# Side-chain replacements in a minibinder against NIP7

The target was 60S ribosome subunit biogenesis protein NIP7.

Target sequence: MRPLTEEETKVVFEKLANYIGRNIAYLVDNKEDPHVFRLQKDRVYYVSDKIAKFATSVARPNLMSVGICMGKFTKTGKFKLHVTSLSILSKYAKYKIWIKQNGEMPFLYGNHVLKAHIGRMSDDIPEHAGVIVYSMSDVPLGFGVSAKSTSETRNQQPTAISAFRQSDIGEYLREEDTLFT

Starting binder sequence: MLEEWEKKLEEIKEKAEKDPGEGTFEAFRELLKLAREFLRKEGEKIKKDPEFFKLFRKMAEAFWELMKRIAELQ

Every structure and binding effect described here was predicted by computer, not measured.

## Step 1: F25->Y

The first replacement was F25->Y, and the resulting binder was predicted to hold the target about as tightly as the starting design. On binder helix 2, F25 had rested against target M64 and S65. Tyrosine kept the aromatic ring and the S65 contact but lost M64, and its hydroxyl brought no evident benefit. The starting design remained the current lead.

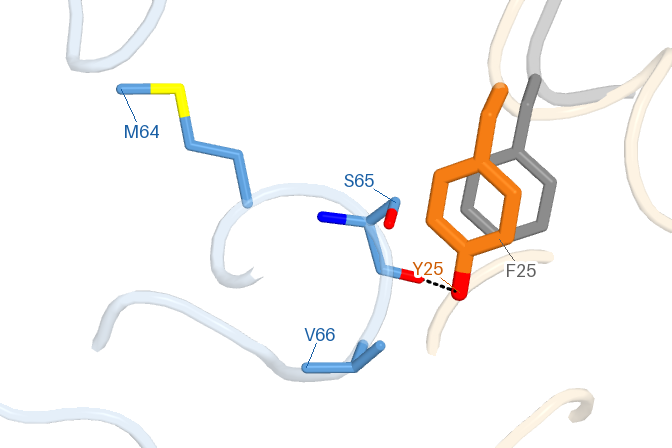
F25->Y, with the old side chain in gray, the new one in orange, and target M64, S65 and V66 in blue. In every panel, a dashed line is a polar contact in that particular model; the text goes by what most predictions agree on, which may be fewer bonds.

## Step 2: F53->W

In this binder, F53->W sharply reduced predicted binding. F53, on helix 3, had lain against target E104 and M105. The tryptophan variant could not be placed reliably on the target and was dropped. The larger ring may have been hard to accommodate among the binder side chains present at this stage.

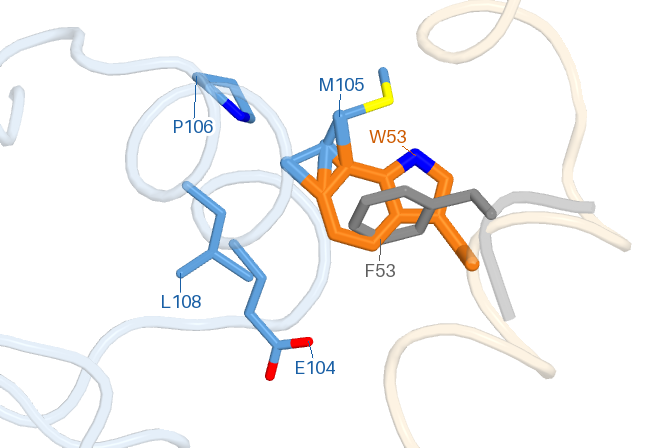
F53->W beside target E104, M105, P106 and L108.

## Step 3: F28->E

With F28->E, predicted binding improved over the current lead. F28, on helix 2, had touched target M64 and Y172, whereas glutamate found no lasting partner. Binder F63 also lost its contact with target I169. These losses did not explain the gain, but E28 was carried forward.

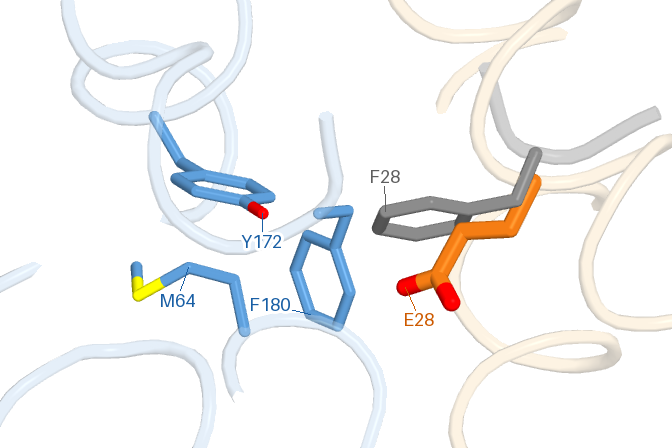
F28->E near target M64, Y172 and F180.

## Step 4: E28->F and R29->K

The variant with E28->F and R29->K was expected to bind worse than the current lead. The restored phenylalanine met target Y172, its neighbour K29 reached target F180 where arginine had made no stable contact, and binder F63 regained target I169. Added contact was evidently no guarantee of a better design, and neither replacement was kept.

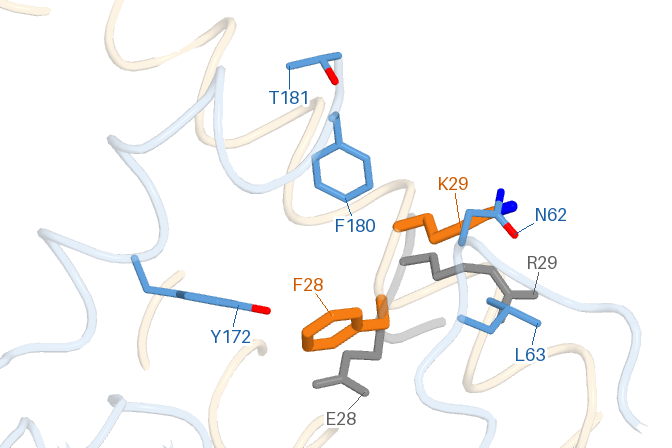
E28->F and R29->K near target N62, Y172 and F180.

## Step 5: R36->V and F53->V

In the variant with R36->V and F53->V, predicted recognition of the target was far poorer, and no dependable binding arrangement emerged. R36, on helix 2, had hydrogen-bonded to the backbone of target Y172 and L173, while binder F53 had covered target E104, M105 and L108. Valine has neither arginine's hydrogen-bond donors nor phenylalanine's reach, so either change could have been responsible. Both were discarded.

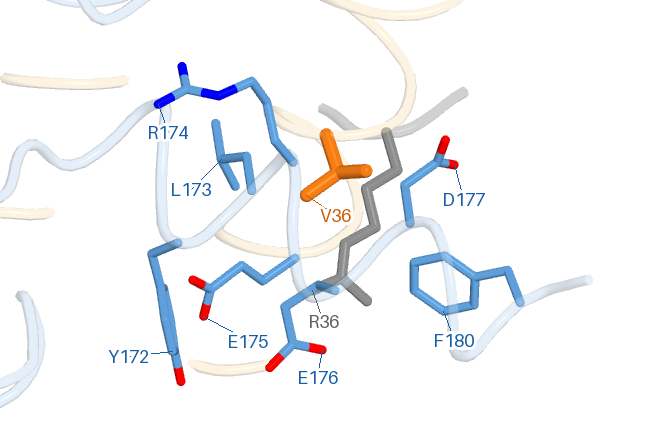
R36->V beside the target stretch from Y172 to D177.

## Step 6: F63->L

Next came F63->L, which gave a tighter predicted binder than the current lead. On helix 3, leucine kept phenylalanine's contacts with target Y172 and L173 and added I169, suggesting that a smaller, branched side chain fitted this hydrophobic patch well. Binder R36 traded its contact with target E176 for a salt bridge to E175, and binder Q74 gained a hydrogen bond to the backbone of target S65. L63 joined E28 in the current lead.

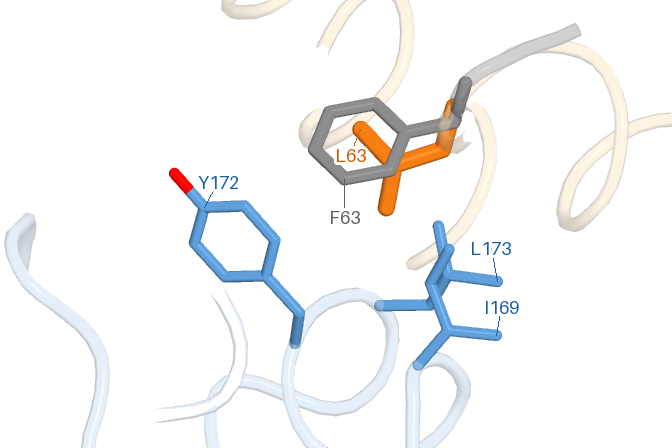
F63->L against target I169, Y172 and L173.

## Step 7: F25->Q and R36->Y

Together, F25->Q and R36->Y greatly reduced predicted binding. Glutamine let go of target S65. Tyrosine gave up arginine's backbone hydrogen bonds and salt bridge, and lay against target L86 as the binder shifted position. Binder I46 and F56 also lost target Y109. R36 may have been holding the binder in register, although its role was not isolated. The pair was rejected.

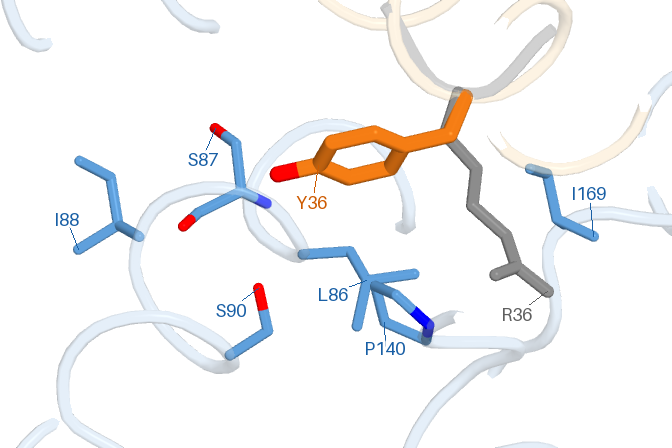
R36->Y near target L86, S87 and P140, with the old binder laid onto the new pose.

## Step 8: F56->H

With F56->H, predicted binding deteriorated severely. F56, on helix 3, had packed against target Y109 and L173, but histidine only grazed L173. Its smaller, more polar ring probably covered this hydrophobic surface poorly. As a lone replacement, this was direct evidence for the importance of F56, which stayed.

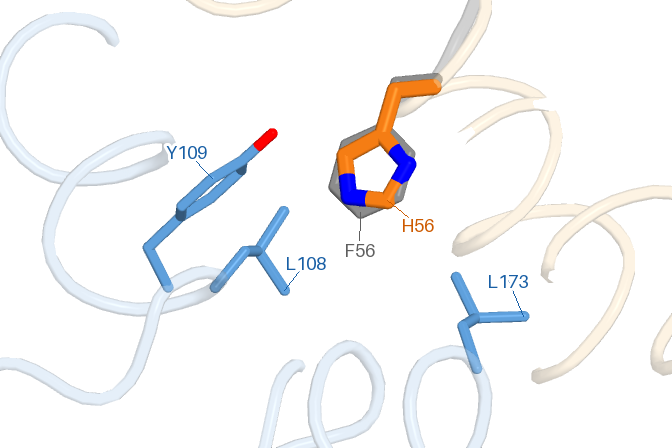
F56->H beside target L108, Y109 and L173.

## Step 9: A35->L, L39->F, E61->M and L63->I

The variant combining A35->L, L39->F, E61->M and L63->I was expected to bind far worse, and it yielded no trustworthy complex. Binder A35, L39 and L63 had all converged on target L173, while binder E61 had touched target V139. Larger side chains at 35 and 39 may have crowded the site, but the individual effects could not be separated. None was adopted.

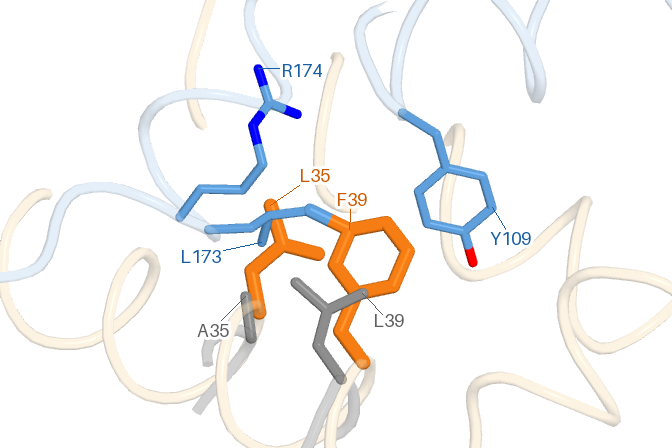
A35->L and L39->F near target Y109, L173 and R174.

## Step 10: F25->L, R57->E, W64->H and A71->T

With F25->L, R57->E, W64->H and A71->T, predicted recognition was much poorer than in the current lead, and the binder's placement became uncertain. Binder R57 had formed a salt bridge with target E104, which glutamate would tend to repel. Binder W64 had spanned target L86, S87, V139 and P140, a broad surface for histidine to cover. The other replacements altered residues facing target S65 and I68. Any might have contributed, and all were dropped.

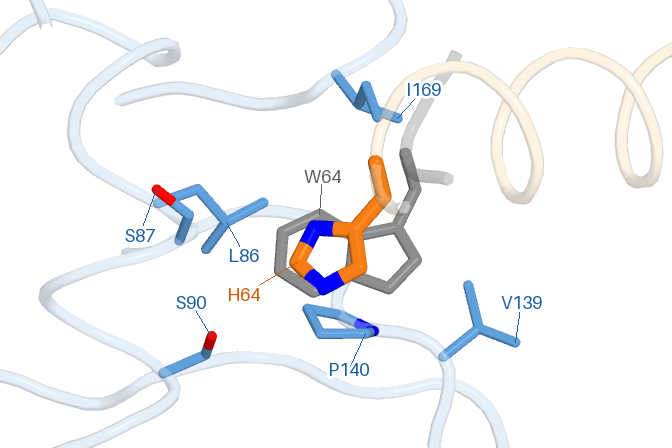
W64->H near target L86, S87, V139 and P140.

## Step 11: L39->R and F53->N

Evaluating L39->R with F53->N gave a looser predicted binder than the current lead. R39, on helix 2, stayed beside target R174 but lost L173, while binder N53 kept target M105 but lost E104. Neighbouring positive charges and the missing aromatic ring were both plausible costs. New contacts elsewhere with target M105 and L108 apparently did not compensate, and the lead was unchanged.

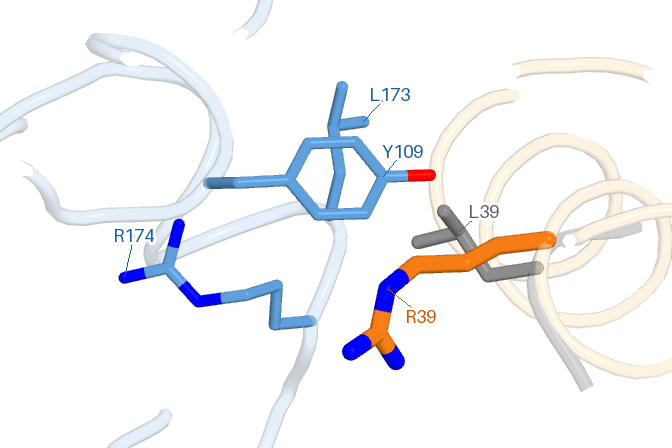
L39->R beside target Y109, L173 and R174.

## Step 12: F25->Y, E28->Y, L39->M and L63->F

In this binder, F25->Y, E28->Y, L39->M and L63->F cut predicted binding steeply. Y25 hydrogen-bonded to the backbone of target S65, and binder Y28 to target Y172, as E28 had in the current lead. However, binder M39 lacked leucine's contact with target L173, and binder W64 lost target V139. Undoing step 6 may also have hurt, though the contacts hardly explained so large a fall. The variant was set aside.

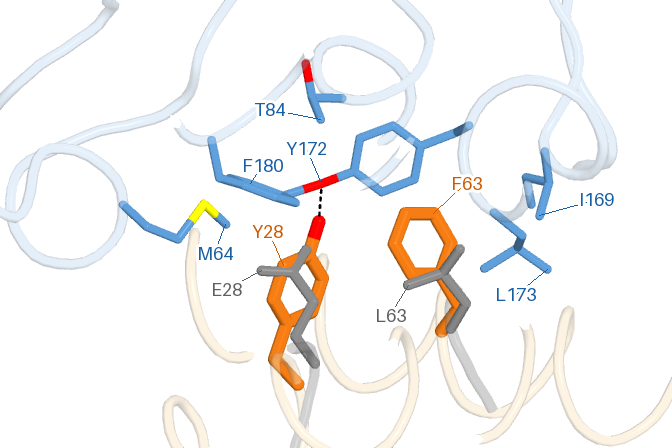
L63->F and E28->Y near target I169, Y172, L173 and F180.

## Step 13: F25->I

With F25->I, predicted binding declined against the current lead. Isoleucine only brushed target S65, and binder Q74 lost its hydrogen bond to that residue's backbone. Since tyrosine had been tolerated in step 1, a flat ring seemed to reach this target surface better than a shorter, branched chain. F25 was retained.

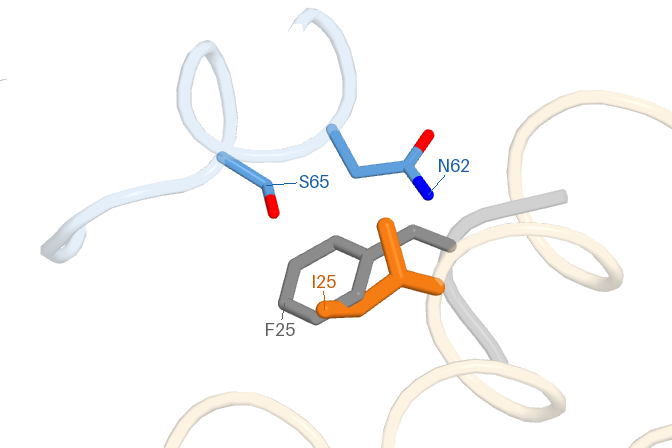
F25->I near target N62 and S65.

## Step 14: F56->W and W64->F

The variant with F56->W and W64->F was expected to bind much worse. Binder W56 kept target L173 but lost Y109, and binder F64 kept target L86 and P140 but lost S87 and V139. The salt bridge from binder R36 disappeared too. Ring size and shape appeared to matter beyond aromatic character alone, and the swap was not kept.

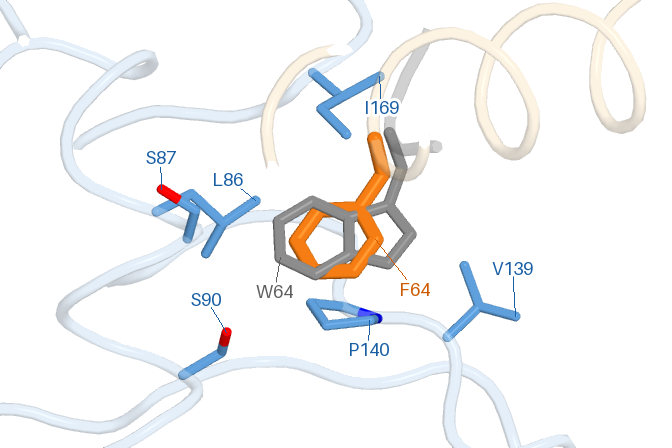
W64->F beside target L86, S87, V139 and P140.

## Step 15: I46->V and F53->W

In the variant with I46->V and F53->W, predicted recognition improved over the current lead. V46, on helix 2, still touched target Y109, while binder W53 retained target E104 and M105 and extended to L108. The gain came despite losses that included the salt bridge between binder R36 and target E175. Both replacements were carried forward.

Tryptophan here had fared very badly in step 2. Trimming residue 46 may have made room for it, but E28 and L63 had also arrived since, so the cause of the reversal remained open.

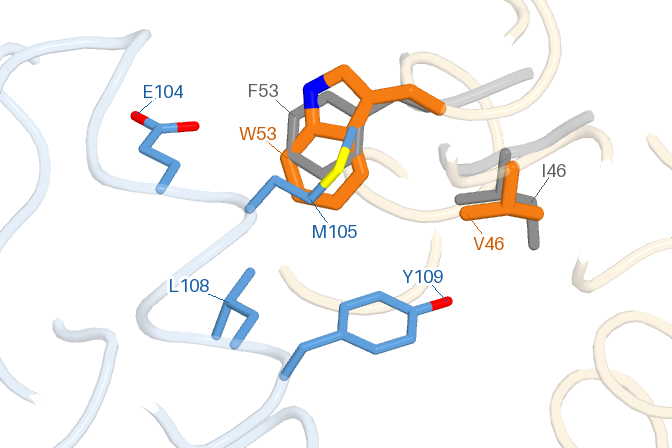
I46->V and F53->W against target E104, M105, L108 and Y109.

## Step 16: F25->H, K47->V, W64->K and M67->Y

This step tested F25->H, K47->V, W64->K and M67->Y, and produced a far looser predicted binder with no well-defined position on the target. Binder F25, K47 and M67 had touched target S65, Y109 and T84, respectively. Putting a charged lysine where binder W64 had covered a largely nonpolar patch was a likely cost, though it was not tested alone. The current lead stood.

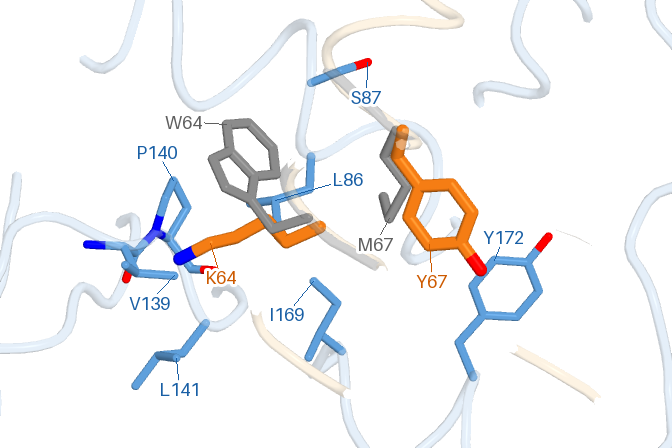
W64->K and M67->Y near target L86, V139, P140 and I169, with the variant laid onto the earlier design's pose.

## Step 17: K8->R, F25->Y, L39->D and K48->T

In this binder, K8->R, F25->Y, L39->D and K48->T boosted predicted binding. Positions 8, on helix 1, and 48, on helix 2, had no persistent target contact before or after. Binder Y25 stayed on target S65 and binder D39 on target R174, while binder F56 gained target G170 and R174. Aspartate's negative charge may have suited that arginine, but no salt bridge was seen, and no single replacement could be credited. All four were kept.

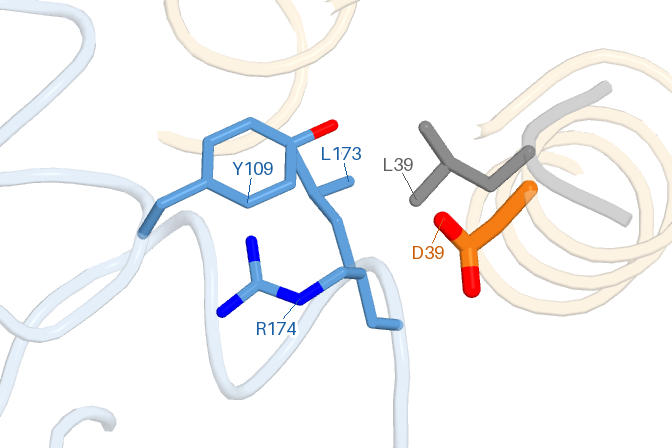
L39->D beside target Y109, L173 and R174.

## Step 18: A35->N, R36->K, W53->H and W64->I

With A35->N, R36->K, W53->H and W64->I, predicted binding fell far below that of the current lead. N35 gained a hydrogen bond to the backbone of target L173, but binder K36 reproduced neither arginine's bond to the backbone of target Y172 nor its salt bridge, by then with target E176. Binder H53 retained only target M105, and binder I64 met target P140 and I169 while losing L86, S87 and V139. These losses probably outweighed the new bond, and the variant was rejected.

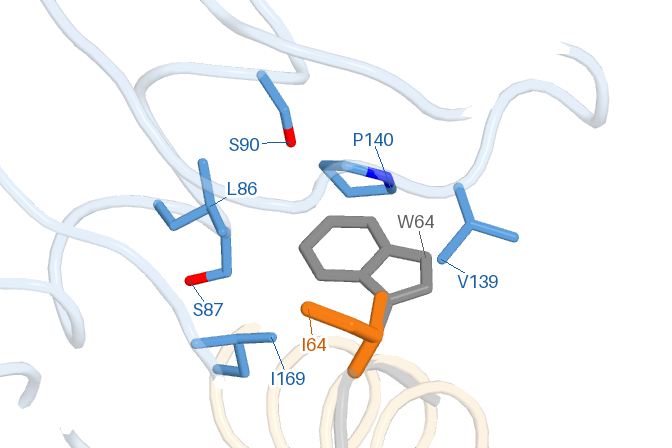
W64->I near target L86, V139, P140 and I169.

## The final design

The best design came from step 17 and carried K8->R, F25->Y, F28->E, L39->D, I46->V, K48->T, F53->W and F63->L. It was predicted to bind far better than the starting design, with a confidently modelled interface.

Final binder sequence: MLEEWEKRLEEIKEKAEKDPGEGTYEAERELLKLAREFDRKEGEKVKTDPEFWKLFRKMAEALWELMKRIAELQ

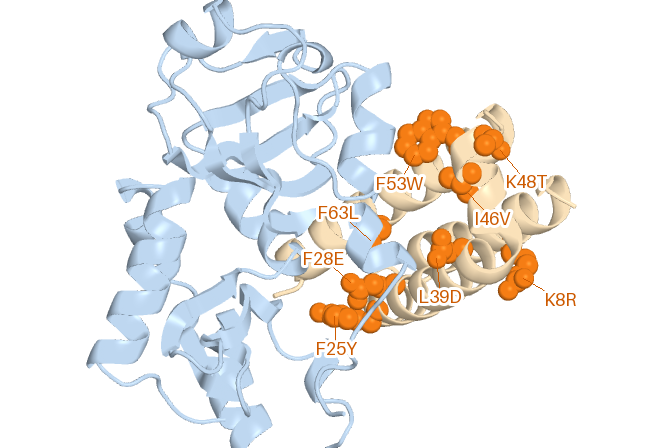
The whole final complex, with the target in pale blue, the binder in pale orange and the side chains that differ from the start as orange spheres.

## What NIP7 wants from a binder

The predictions favored a hydrophobic face on binder helix 3, with each side chain sized to its patch. This meant phenylalanine at 56 against target Y109 and L173, leucine at 63 against target I169, Y172 and L173, and tryptophan at 64 across target L86, S87, V139 and P140. Binder position 53 did best with a large hydrophobic ring facing target E104, M105 and L108, although tryptophan succeeded only alongside other changes.

Around that face, the favored designs kept binder R36 at the backbone of target Y172 and the nearby acidic loop, and binder R57 paired with target E104. They had phenylalanine or tyrosine at 25, glutamate rather than phenylalanine at 28, and alanine at 35, and they accepted aspartate at 39 beside target R174.

The clearest things to avoid were histidine at binder position 56 and isoleucine at 25, each of which lowered predicted binding on its own. Every variant that replaced binder A35, R36, R57 or W64 also did far worse, so the predictions favored leaving them alone, with the caution that each was only ever changed together with other residues.